Researcher: The target is a GNAT family acetyltransferase from Bacillota, with this sequence: MNIQQWNTSLLAHESFVAVEGNKIVGFGDIDKTGYLDRLYVHKDAQGKGIATALCEKLENAVATTEIVTHASITAKPFFEKRGYVMLKEQQVFRKGIALTNYIMEKKK

The starting binder is a nanobody, numbered sequentially along its chain rather than by an antibody scheme: QVQLQESGGGLVQAGGSLRLSCVASGRSISDDLMVWFRQAPGKERKFVAAINGESTVYAESVKGRFTISRDNAKNTVHLQMNSLKPEDTAVYYCHSIDMDLEEDYWGKGTQVTVSS

Where does it sit?

Modeller: Mostly against the target's strands. The binder's Val35 and framework residues Phe37 and Phe47 gather around target Ile24, while its Leu33, Asn52 and Met99 meet target Phe27. In CDR3, Ile97 touches target Ile24 and Tyr40, and Asp98 and Asp100 pair with target Lys95 and Arg38, respectively. These complexes are computed, and every binding outcome is a prediction drawn from them, not a measurement.

Researcher: With the starting binder as the reference, what does Met99Trp do?

Modeller: It is predicted to be damaging. Met99 lies against target Phe27, Arg38 and Tyr40, and with tryptophan the binder has no reliable placement. The rigid indole may fit this spot poorly.

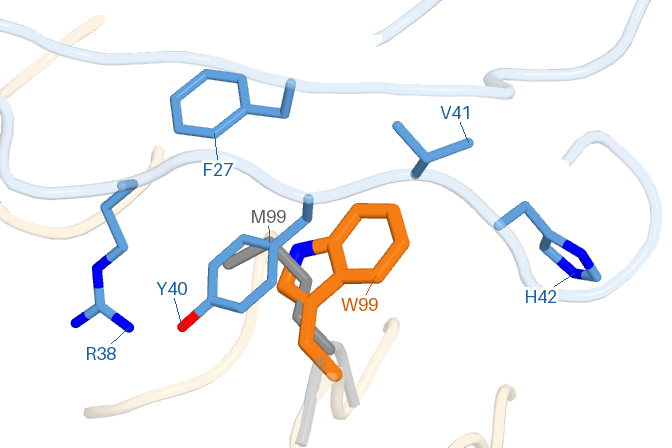
Met99Trp beside target Phe27, Arg38 and Tyr40, with the old side chain in gray, the new one in orange and target residues in blue. These views use one predicted model apiece and draw its polar contacts as dashes; the text follows the consensus of the predictions, so the two can differ.

Researcher: And next door, Asp98Gly?

Modeller: The calculation strongly disfavors it. Glycine cannot make the salt bridge to target Lys95, and no convincing complex emerges. Both the lost charge and a floppier CDR3 could contribute.

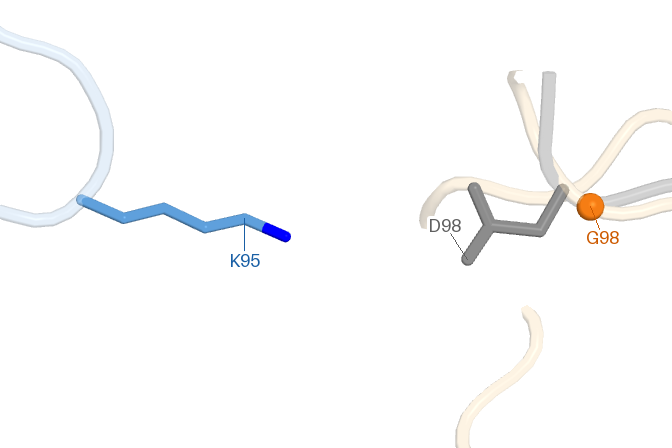
Asp98Gly shown with target Lys95.

Researcher: What about Ser55Tyr, in CDR2?

Modeller: That mutant is less likely to bind, by the model. Serine hydrogen-bonds to target Asp29, whereas tyrosine reaches target Leu11 and His13, hydrogen-bonding to the histidine. The new contacts apparently do not make up for replacing a small, well-placed polar group.

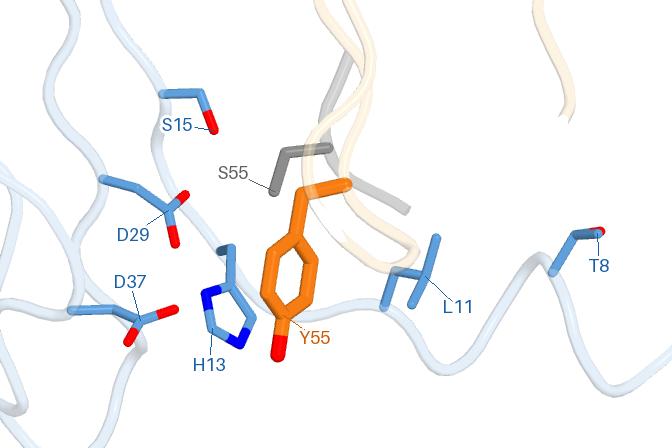
Ser55Tyr with target Leu11, His13 and Asp29.

Researcher: How does Ser55Gly + Glu102Leu fare?

Modeller: It is predicted to be very damaging. The binder loses the hydroxyl that bonds to target Asp29, along with a CDR3 carboxylate that grazes target Lys43 and Gln46. Its position becomes uncertain, and neither mutation can be blamed alone.

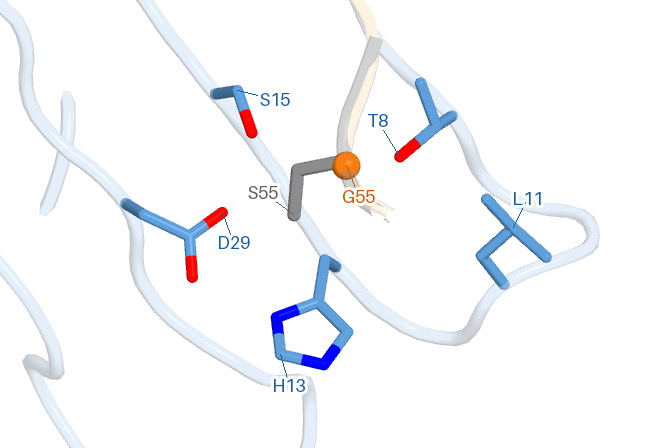
Ser55Gly, with the mutant laid onto the reference's pose, near target Ser15 and Asp29.

Researcher: And Ala59Met?

Modeller: It is predicted to be tolerated, with no gain, so alanine stays. This CDR2 residue only brushes target Gln4, and methionine finds no lasting partner despite its length.

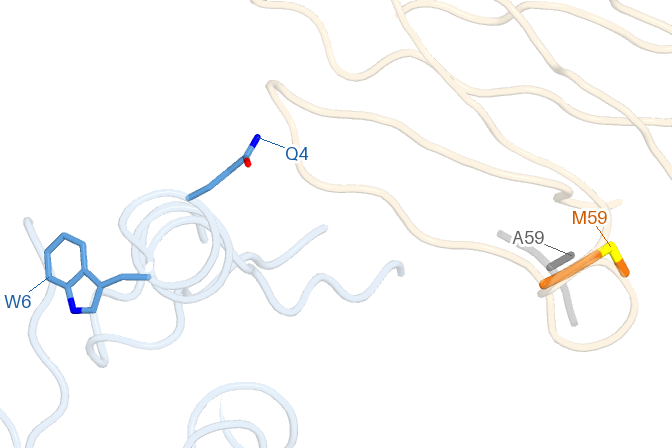
Ala59Met near target Gln4 and Trp6.

Researcher: What happens with Val35Ile + Glu102Trp?

Modeller: By the model, this mutant is much less likely to bind. Val35, in CDR1, rests on target Ile24, while Glu102 is at the interface's edge. Both become bulkier, so crowding is possible, but there is no trustworthy structure to show where.

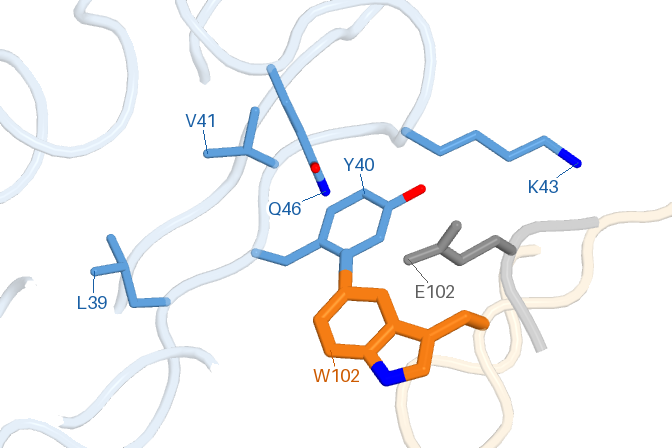
Glu102Trp with target Tyr40, Lys43 and Gln46.

Researcher: What about Val57Phe?

Modeller: The calculation favors it, and it becomes the reference. Valine at this CDR2 position touches target Trp6, Ser15 and Val17. Phenylalanine keeps those and adds target Gln5, Phe16 and Phe27, so the ring probably covers this largely nonpolar patch more fully.

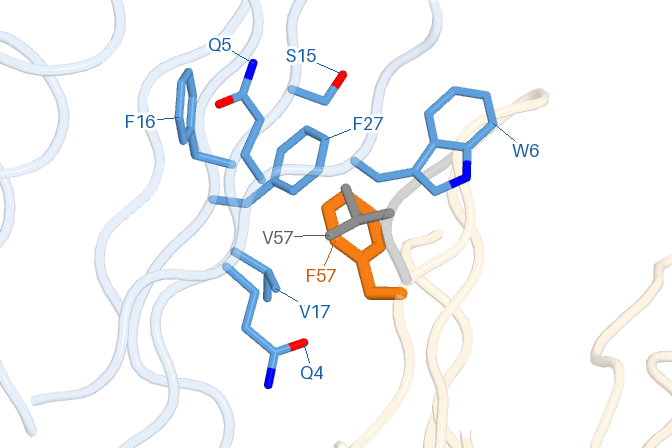
Val57Phe among target Trp6, Ser15, Phe16, Val17 and Phe27.

Researcher: From there, Phe57Leu + Met99Asp?

Modeller: The pair is predicted to be severely damaging, and the complex cannot be modelled with confidence. Leucine removes the ring from the patch around target Val17. Aspartate could in principle pair with target Arg38, but it also puts a charge where methionine meets target Phe27 and Tyr40. Either mutation might be responsible.

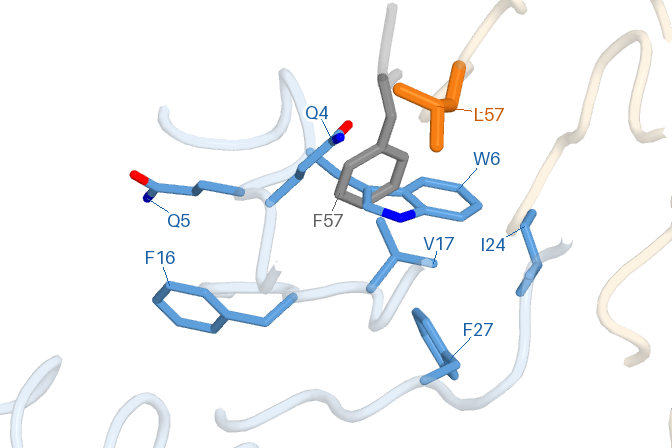
Phe57Leu with target Trp6, Phe16, Val17 and Phe27.

Researcher: And Tyr58His?

Modeller: It is about as likely to bind as the reference, by the model, and is not carried forward. Tyrosine has a glancing contact with target Gln4, and histidine hydrogen-bonds to that residue through its backbone, which asks little of the side chain.

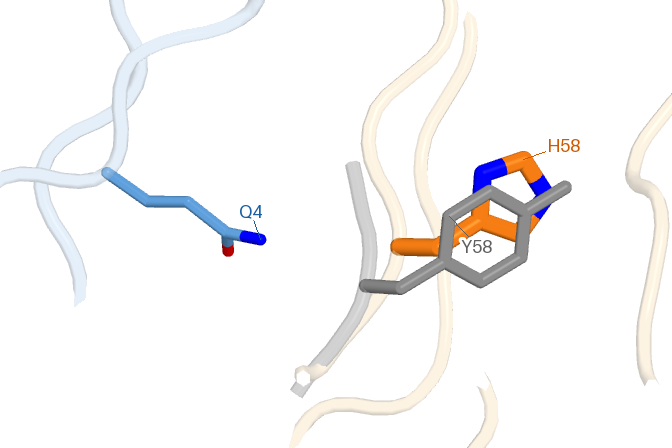
Tyr58His next to target Gln4.

Researcher: How does Val35Ala + Met99Leu fare?

Modeller: It is predicted to be advantageous, and both mutations join Phe57 in the reference. Alanine only skims target Ile24, while leucine holds target Phe27 and Tyr40 without methionine's contact with target Arg38. Binder Leu33 now also reaches target Ile24, and binder Glu102 settles against target Tyr40. The surfaces may nest together better, though the credit cannot be divided between the mutations.

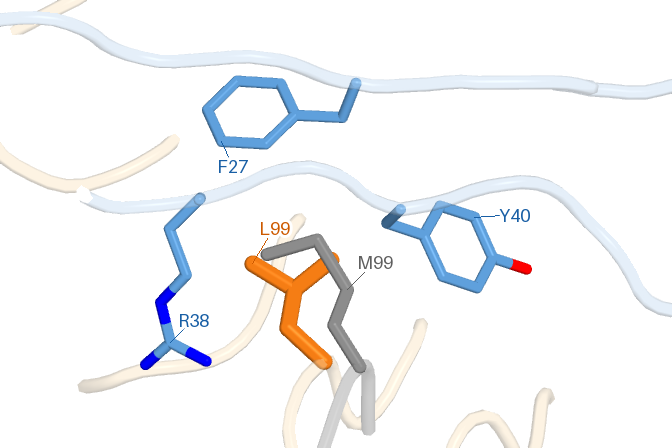
Met99Leu with target Phe27, Arg38 and Tyr40.

Researcher: What does Phe57Met do?

Modeller: The calculation disfavors it. Methionine keeps target Trp6 and Val17 and adds Gln4, but lets go of Ser15, Phe16 and Phe27. Binder Ser55 also loses the hydrogen bond it makes to target Ser15 in this reference. Binder Asp32 gains a salt bridge to target Lys95, and binder Leu33 and Ala50 meet target Trp6, yet these seem not to replace the ring's broad contact.

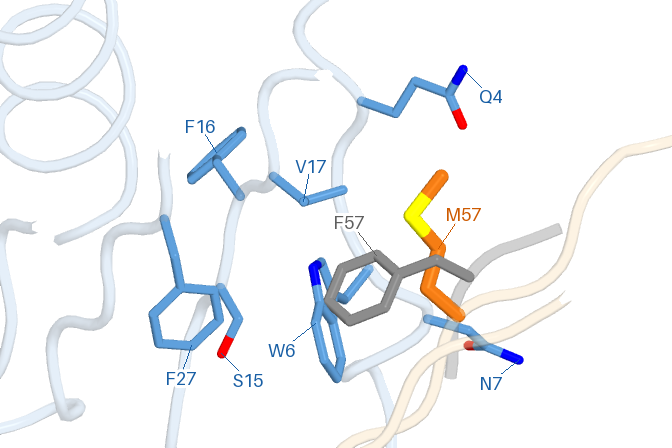
Phe57Met with target Gln4, Trp6, Ser15, Phe16, Val17 and Phe27.

Researcher: And Phe57Tyr + Leu99Phe?

Modeller: That mutant is far less likely to bind, by the model. Tyrosine hydrogen-bonds to target Gln4 and keeps Trp6, but leaves the target's Ser15, Phe16, Val17 and Phe27. Phe99 still covers target Phe27 and Tyr40 and adds Arg38. Despite some new contacts elsewhere, binder Leu33, Phe47 and Ser55 lose target Ile24, Val19 and Ser15, respectively. The hydroxyl, the larger residue at 99, or both may shift the binder.

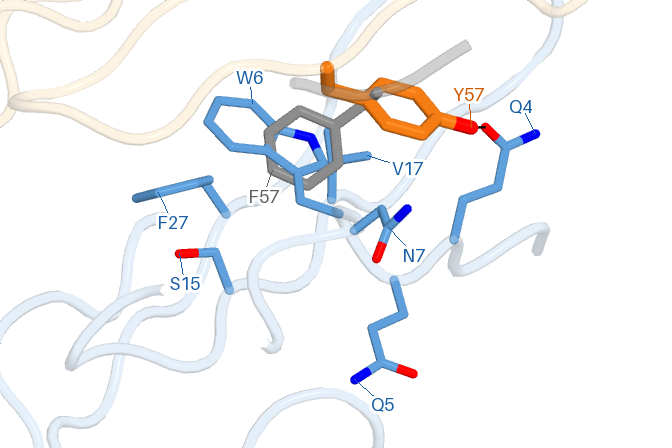
Phe57Tyr with target Gln4, Trp6, Ser15, Val17 and Phe27.

Researcher: What about Leu33Ile, in CDR1?

Modeller: It is predicted to be very damaging. Leucine spans target Ile24 and Phe27, whereas isoleucine keeps only Phe27, and a new contact between binder Arg45 and target Asn22 does not rescue it. These side chains are isomers, so shape is the likely issue: isoleucine branches closer to the backbone.

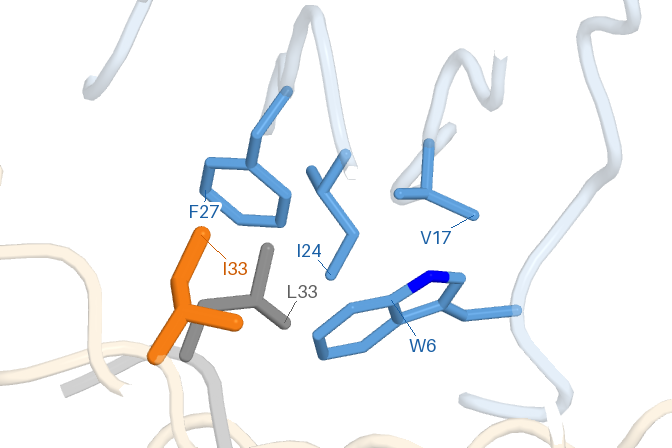
Leu33Ile with target Ile24 and Phe27.

Researcher: And Asn52Arg, in CDR2?

Modeller: This mutant is more likely to bind, by the model, and becomes the reference. Arginine preserves asparagine's contact with target Phe27 and adds salt bridges to target Asp29 and Asp37. Binder Asp31 also pairs with target Arg38. The new arginine lies close to that same positive residue, but the attractions appear to outweigh the repulsion.

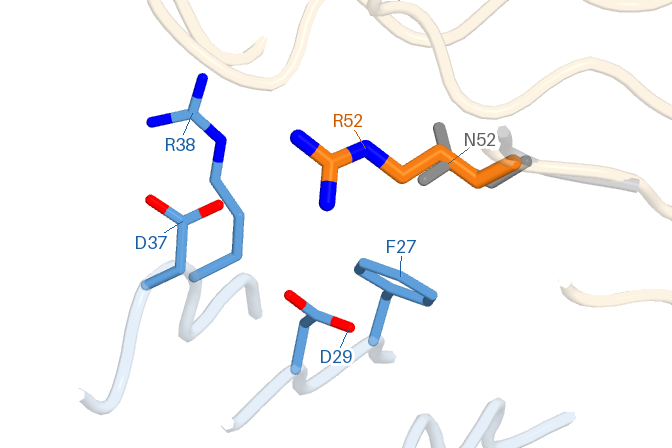
Asn52Arg with target Phe27, Asp29, Asp37 and Arg38.

Researcher: What happens with Glu102Asp?

Modeller: It is disfavored by the calculation. Glutamate simply leans on target Tyr40, while aspartate adds hydrogen bonds to target Tyr40 and Lys43. However, binder Arg52 loses its salt bridge to target Asp29, and binder Leu99 loses a contact it has with target Arg38 in this reference. The shorter side chain may make its local bonds at the expense of the wider fit.

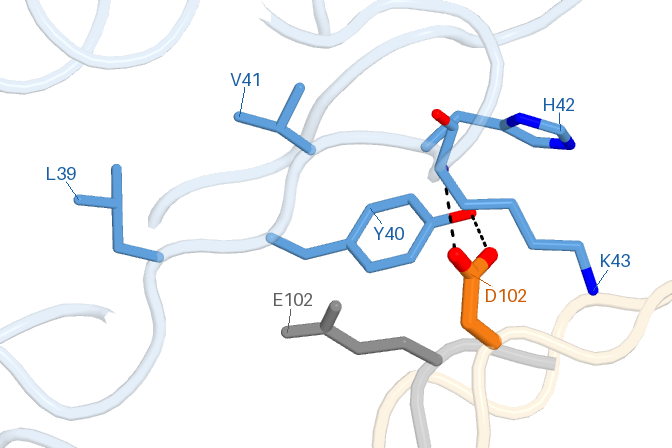
Glu102Asp with target Tyr40 and Lys43.

Researcher: And Leu101Thr?

Modeller: It is predicted to be tolerated, without benefit, so the reference stands. Leucine hardly reaches target Lys95 and Ile97, and threonine makes no consistent contact, which suggests a peripheral position. Binder Phe57 picks up target Trp6, a contact that comes and goes between models.

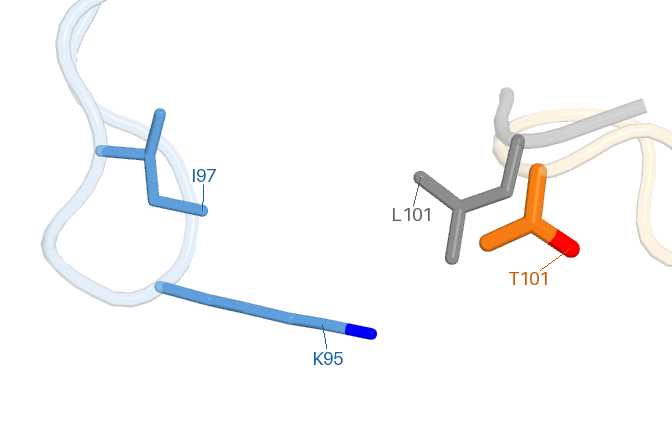
Leu101Thr near target Lys95 and Ile97.

Researcher: What does Leu33Ser do?

Modeller: The calculation heavily disfavors it and finds no dependable binding arrangement. Small, polar serine presumably cannot bridge target Ile24 and Phe27 as leucine does. Together with the isoleucine result, this points to a need for both nonpolar bulk and a particular shape.

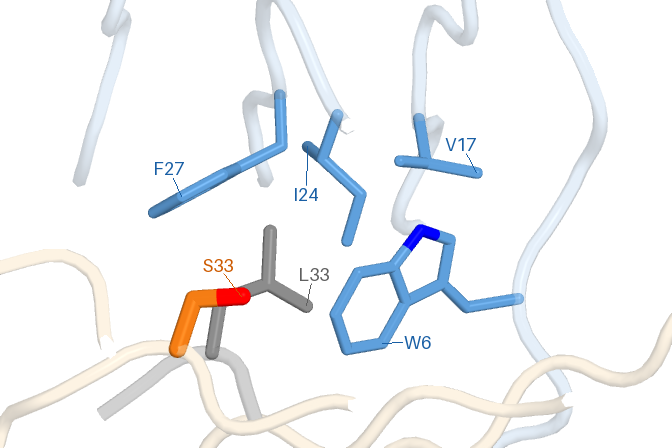
Leu33Ser with target Trp6, Val17, Ile24 and Phe27.

Researcher: How does Arg52Glu + Ile97Pro fare?

Modeller: It is predicted to be highly damaging, and the binder's placement is left unresolved. Glutamate would face repulsion from target Asp29 and Asp37, the arginine's partners. Proline replaces a side chain lying on target Ile24 and Tyr40 and may distort CDR3. Their effects cannot be separated here.

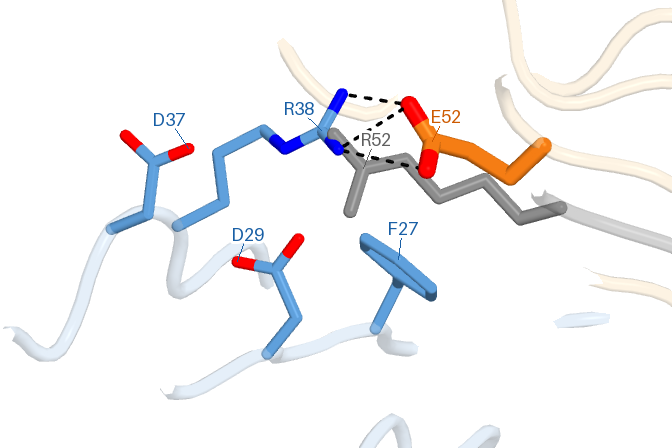
Arg52Glu with target Phe27, Asp29, Asp37 and Arg38.

Researcher: Which design comes out best overall?

Modeller: The one carrying Val35Ala + Asn52Arg + Val57Phe + Met99Leu, which by the model is far more likely to bind than the start and has a confidently predicted interface. Its sequence is: QVQLQESGGGLVQAGGSLRLSCVASGRSISDDLMAWFRQAPGKERKFVAAIRGESTFYAESVKGRFTISRDNAKNTVHLQMNSLKPEDTAVYYCHSIDLDLEEDYWGKGTQVTVSS

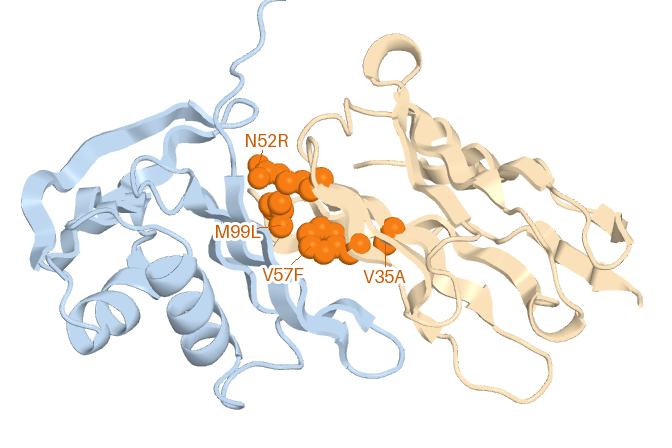
The whole final complex, with the target in pale blue, the binder in pale orange and the side chains that differ from the start as orange spheres.

Researcher: So what does this target want from a binder?

Modeller: The predictions favor a closely fitted nonpolar core over target Val17, Ile24, Phe27 and Tyr40. On the binder, that means leucine at 33 and phenylalanine at 57, supported by Phe37, Phe47 and Ile97, with a small Ala35 and an aliphatic Leu99 favored as a pair.

Around that core they favor complementary charges: binder Arg52 for target Asp29 and Asp37, binder Asp98 for target Lys95, and binder Asp31 and Asp100 for target Arg38, with Asp100 also reaching target Arg94 and Lys95. A small hydrogen-bonding serine suits binder position 55, and glutamate is preferred to aspartate at 102. Binder positions 58, 59 and 101 appear indifferent to the mutations tried.

The predictions argue against shrinking or rebranching the binder's Leu33, giving up its Phe57 ring, replacing its Asp98 with glycine, or putting large aromatics at 55 or 99. They also suggest that new local bonds are no gain when they cost established contacts elsewhere.